A binder for this site had to complement a surface crowded with positively charged arginines while also covering the few nonpolar side chains among them. The target was a zinc finger CGNR domain-containing protein from Actinomycetes, and the site spanned a loop and the helical stretch after it. All structures and effects described here came from computational prediction, and no binding was measured.

Target sequence: MQLTFTDYTFGASVATALVLTAPEVLVATGDALTDGESLHAFLTEHGIARGDRPATGTDLDEVRALRTRVRDVVAAPNEEAIVDGANQLLRVAHTVPFLGRHDGTWMWHLETAPESTLADDLAVVIGTGLLATVASLGPNRFRSCESPSCNGIFVDTSRAGRRRFCMPQVCGNRVNVANFRARRRREQQDRPGSGPTDAG

Starting minibinder: MSELMRFLEENPDRKDFAEYLYEMAIEYSGDFEDVDEVFNDPDIMEKILEAALKYFDDEEDREFIEQMIDVVRSQR

The binder had 76 residues, so all higher residue numbers belong to the target. Each candidate was compared with the parent sequence, meaning the best design up to that point.

## Candidate 1: S29P

Binder Ser29, a loop residue hydrogen bonded to target Arg162, became proline. Predicted binding was essentially unchanged, and the parent sequence stayed. Pro29 rested against Pro168, while binder Ile26 reached Arg162 and Asp31 formed a salt bridge with Arg159. These contacts may have offset the lost hydrogen bonding.

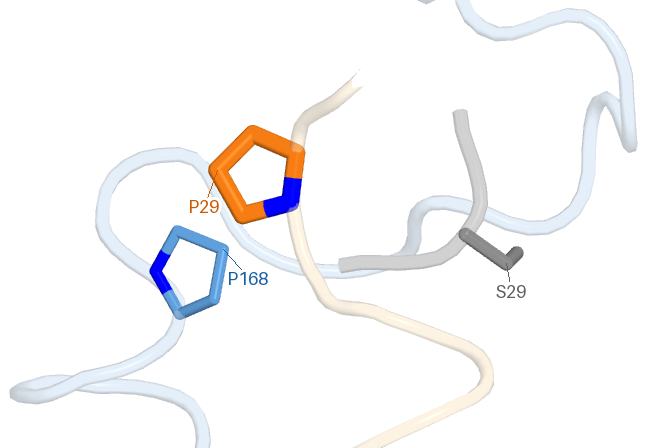
S29P near target Pro168, with the old binder laid onto the new pose (old side chain gray, new one orange, target blue). Dashes in these pictures mark polar contacts in a single prediction; the discussion ignores those that don't recur across predictions.

## Candidate 2: F17M and D61K

Phe17 in binder helix 2 lay against target Phe180, and Asp61 in helix 5 paired with Arg184. Changing them to methionine and lysine was expected to reduce affinity sharply, and the pair was dropped. No reliable complex emerged. Lost aromatic contact and repulsion between lysine and arginine were both plausible causes.

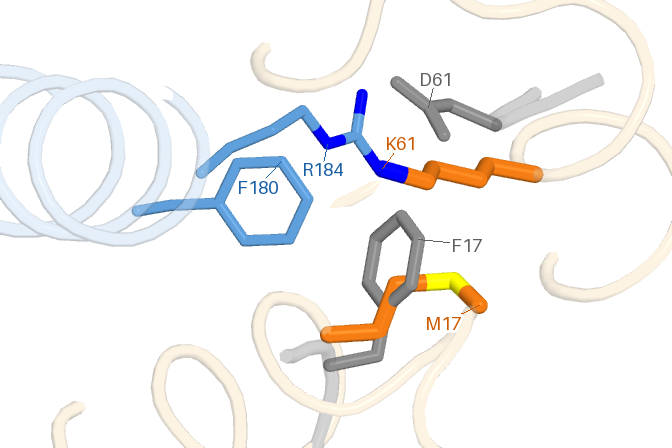
F17M and D61K beside target Phe180 and Arg184, with the variant laid onto the earlier pose.

## Candidate 3: F17V and E19R

Valine replaced Phe17 opposite target Phe180, and arginine replaced Glu19, a helix 2 salt bridge partner of Arg183. Predicted binding was greatly reduced, so neither edit was kept. The binder could not be placed with confidence. Valine may have been too short, or the added positive charge unwelcome.

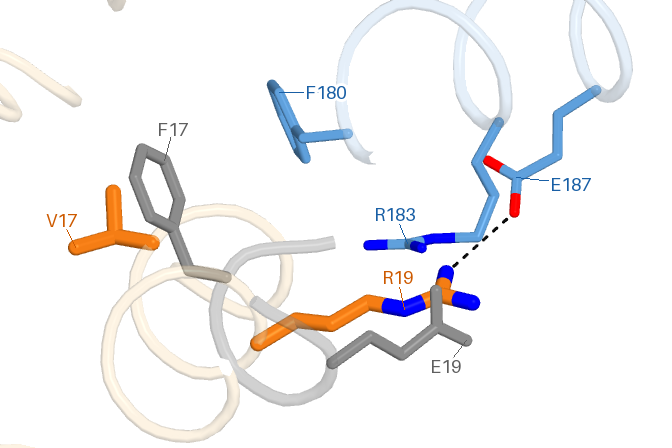
F17V and E19R with target Phe180, Arg183 and Glu187.

## Candidate 4: E19A

This edit removed the Glu19 carboxylate that paired with target Arg183. It was predicted to be harmless but offered no gain, and was not retained. Ala19 still touched Arg183, suggesting that this salt bridge was dispensable, perhaps because binder Glu23 engaged the same arginine.

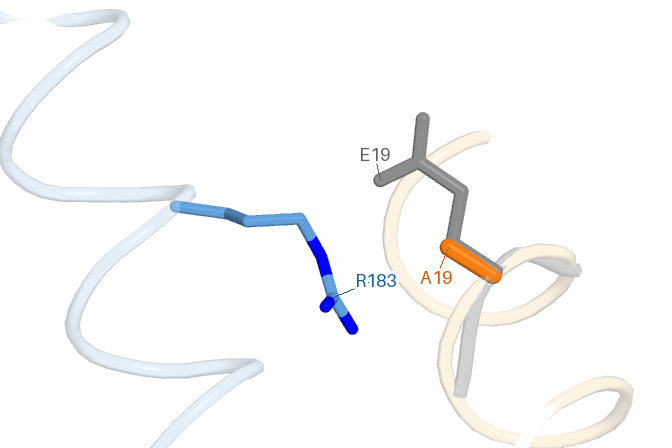
E19A next to target Arg183.

## Candidate 5: F17V and D31N

F17V, facing target Phe180, was combined with an edit to loop residue Asp31, which hydrogen bonded to the Arg159 backbone. The pair was predicted to be very harmful and was discarded. Again there was no dependable pose. All three candidates lacking Phe17 had fared badly, which pointed to its ring, although none changed it alone.

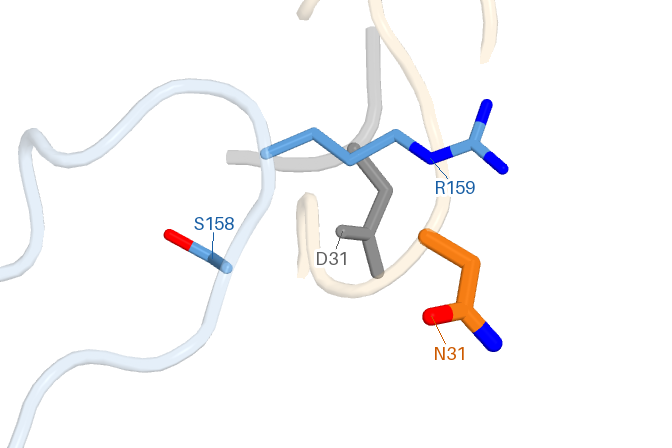
D31N beside target Ser158 and Arg159.

## Candidate 6: E19Y and G30L

Tyrosine replaced Glu19, the partner of target Arg183, and leucine replaced loop residue Gly30, whose backbone bonded to those of Arg159 and Ala160. Predicted binding improved, and this became the parent sequence. Tyr19 leaned on Arg183 and Leu30 on Arg163. Contact with the arginines' hydrocarbon stems may have outweighed the loss of those backbone bonds and of the Glu19 and Glu27 salt bridges, but neither edit was isolated.

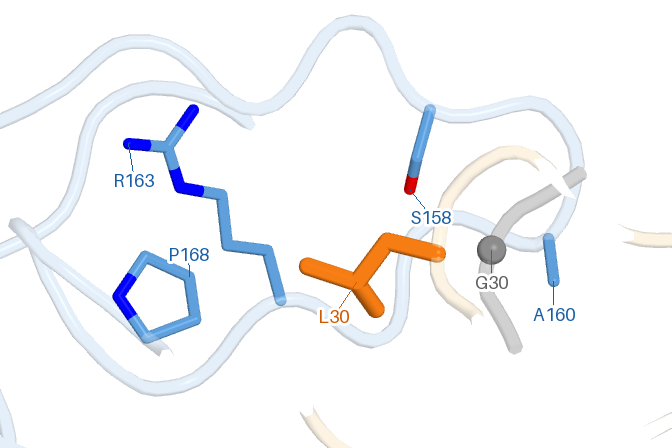
G30L among target Ser158, Ala160, Arg163 and Pro168.

## Candidate 7: Y20H and E27I

In binder helix 2, Tyr20 hydrogen bonded to target Asn173 and covered Asn176 and Val177, while Glu27 touched Phe165. Histidine and isoleucine here were expected to reduce affinity severely and were not adopted. The modelled arrangement was uncertain. Histidine may have lacked tyrosine's reach, and isoleucine removed an acid near the arginine-rich loop.

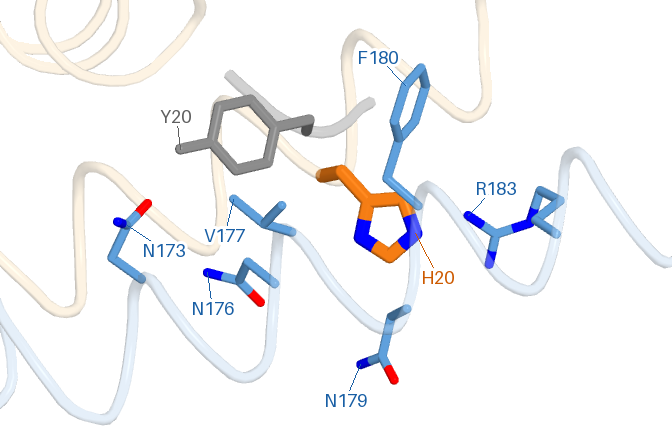
Y20H with target residues including Asn173, Asn176 and Val177.

## Candidate 8: D16F and Y19E

Asp16 in helix 2, which touched target Phe180 and paired with Arg184, became phenylalanine, and Tyr19, against Arg183, reverted to glutamate. The combination was expected to enhance affinity, and both edits were carried forward. Phe16 spread across Phe180, Arg183, Arg184 and Glu187, Glu19 stayed against Arg183, and binder Lys15 gained a salt bridge to Glu187. The ring's broad coverage plausibly repaid the lost charge pair, though the reversion may also have contributed.

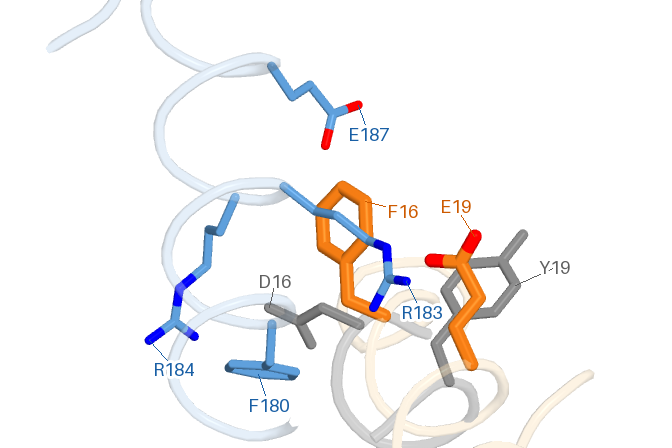
D16F and Y19E with target Phe180, Arg183, Arg184 and Glu187.

## Candidate 9: E23N and S29P

Glu23 in helix 2 contacted target Asn176 and paired with Arg183, while Ser29 hydrogen bonded to Arg162. With asparagine and proline in their places, predicted binding was reduced, and the parent sequence stood. Asn23 only grazed Asn176, and Pro29 scarcely reached Pro168. Since S29P had been tolerated alone, albeit in an earlier parent, the missing Glu23 salt bridge seemed the likelier cause.

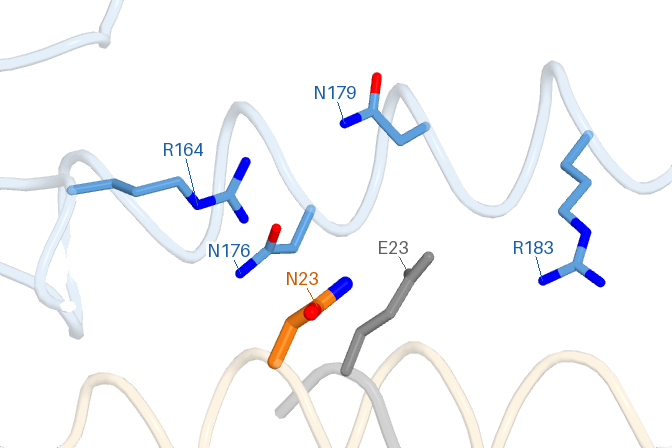
E23N among target Arg164, Asn176, Asn179 and Arg183.

## Candidate 10: Y28R and Y55F

Tyr28, at the end of helix 2, touched target Gln169, and Tyr55 in helix 4 lay across Asn173, Arg174 and Val177. Editing both was predicted to be harmful, so the tyrosines stayed. Arg28 still met Gln169, whereas Phe55 traded Val177 for Val170. That shift, or an extra positive charge near a basic surface, could have been responsible.

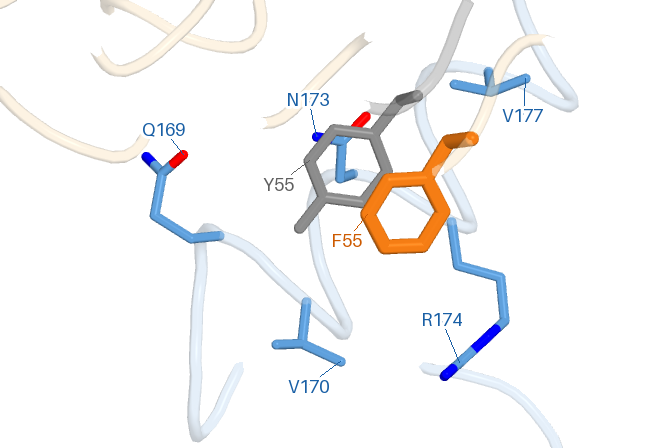
Y55F with target Gln169, Val170, Asn173, Arg174 and Val177.

## Candidate 11: M24K and Y28F

Lysine replaced Met24, which nestled against target Asn173 and Asn176 from helix 2, and phenylalanine replaced Tyr28 beside Gln169. Predicted binding was much reduced, and the candidate was set aside. No trustworthy pose was available to explain this. Putting a charge in the middle of the interface seemed more suspect than removing a hydroxyl.

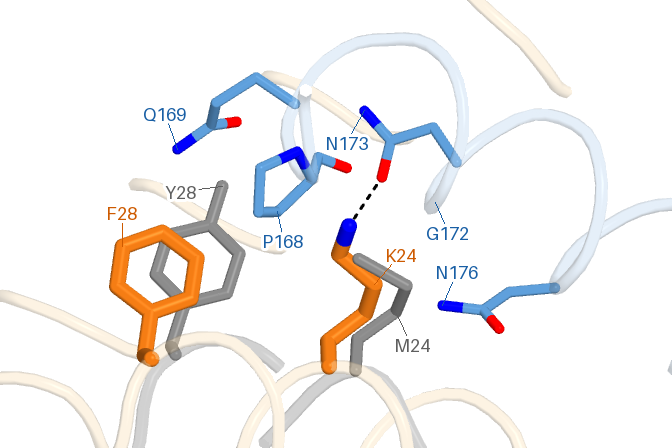
M24K and Y28F near target Pro168, Gln169, Gly172, Asn173 and Asn176.

## Candidate 12: Y55S

This single edit removed the ring covering target Asn173, Arg174 and Val177. It was expected to reduce affinity, and Tyr55 was kept. Ser55 hydrogen bonded to Asn173 and preserved the position's backbone bond to Arg181, but these apparently could not replace the ring's coverage. Like Phe55, it lost contact with Val177.

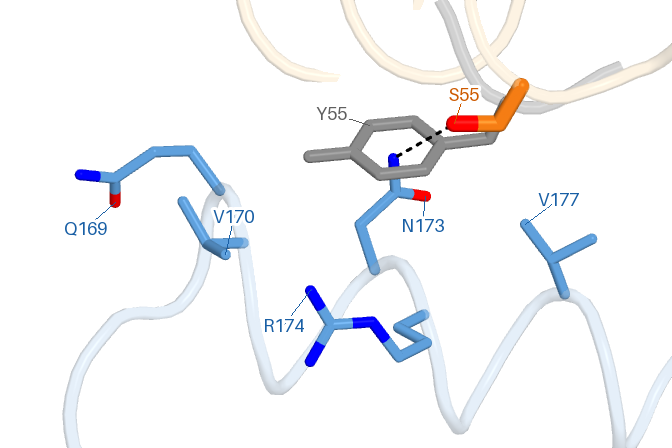
Y55S facing target residues including Asn173, Arg174 and Val177.

## Candidate 13: E23A and A52Y

Alanine replaced Glu23, the partner of target Asn176 and Arg183, and tyrosine replaced Ala52 in helix 4, which just brushed Asn173. Together they were predicted to be highly harmful, and neither was retained. Ala23 made a backbone hydrogen bond to Asn176, and Tyr52 only skimmed Val177 and Phe180. The Glu23 and Lys15 salt bridges vanished, as did Tyr20's bond to Asn173. Lost charge, added bulk or both may have displaced helix 2.

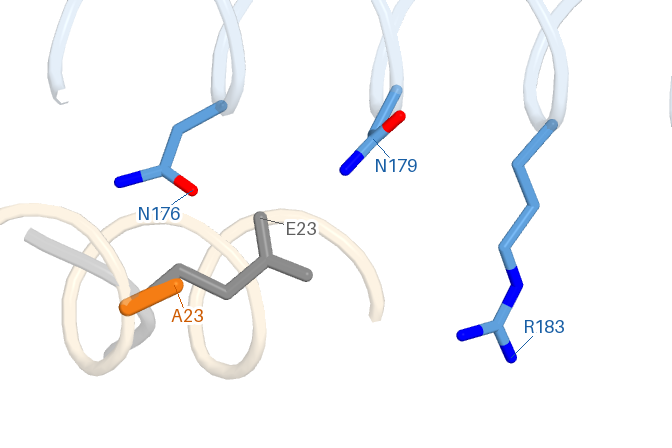
E23A beside target Asn176, Asn179 and Arg183.

## Candidate 14: E19I and F56S

Glu19, against target Arg183, became isoleucine, and loop residue Phe56, against Val177 and Phe180, became serine. Predicted binding was strongly reduced, leaving the parent sequence in place. The complex could not be modelled confidently. Position 19 had accepted alanine and tyrosine, so losing the Phe56 ring was the more probable cause.

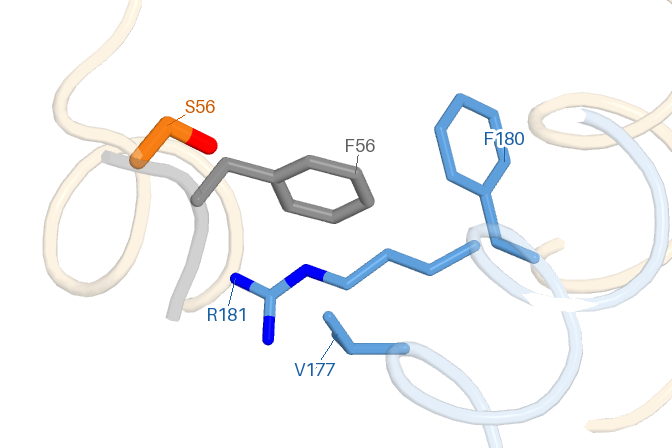
F56S with target Val177, Phe180 and Arg181, the variant laid onto the earlier pose.

## Candidate 15: D31W

Tryptophan replaced loop residue Asp31, which hydrogen bonded to the backbone of target Arg159. The edit was predicted to be helpful and was kept. Trp31 itself made only glancing contact with Arg159, which did not explain the gain. Nearby, binder Tyr22 and Ile26 engaged Arg162 and Glu27 reached Arg163, while Leu30 left Arg163 and Pro168. The benefit may have come from a resettled loop.

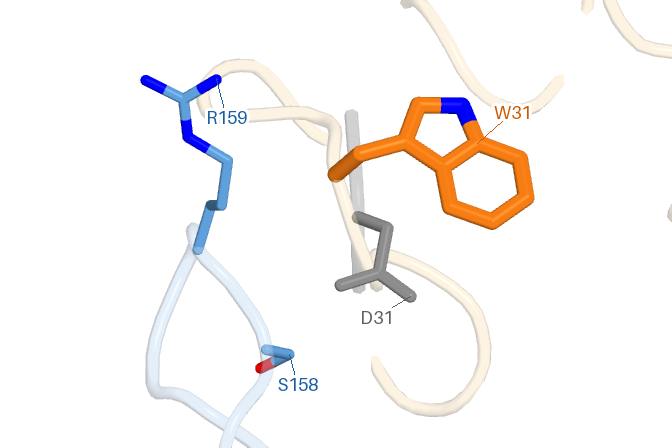
D31W next to target Ser158 and Arg159.

## The resulting design

Candidate 15 was the best overall. It carried D16F, G30L and D31W, and its predicted binding was greatly improved over the start, with a confidently modelled interface.

Final sequence: MSELMRFLEENPDRKFFAEYLYEMAIEYSLWFEDVDEVFNDPDIMEKILEAALKYFDDEEDREFIEQMIDVVRSQR

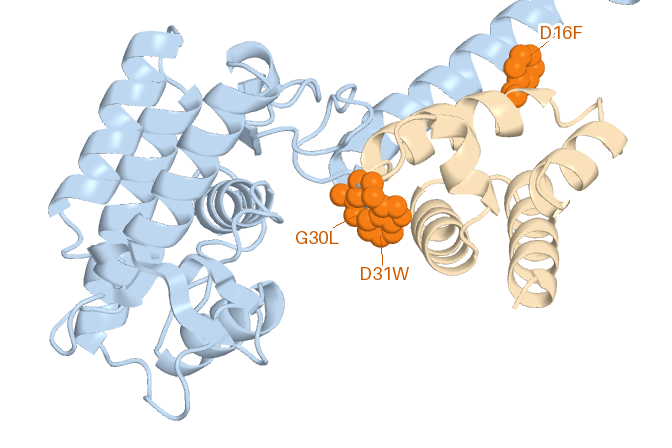
The final complex, with the target pale blue, the binder pale orange and side chains that differ from the start as orange spheres.

## What the target wants

The predictions favored aromatic side chains around target Val177 and Phe180, supplied by binder Phe16, Phe17, Tyr20, Tyr55 and Phe56, with uncharged Met24 against Asn173 and Asn176. They also favored keeping acids at binder positions 23 and 61, opposite Arg183 and Arg184. Of these positions, only 55 was edited alone, so the rest were inferred from paired edits.

Position 19 was permissive, position 29 tolerated proline in the starting design, and the best loop held bulky Leu30 and Trp31 while meeting the target largely through backbone hydrogen bonds. The predictions argued against shrinking the central aromatics, neutralizing Glu23 or possibly crowding position 52. Added positive charge also looked best avoided, since every candidate that introduced lysine or arginine fared worse, though always alongside another edit.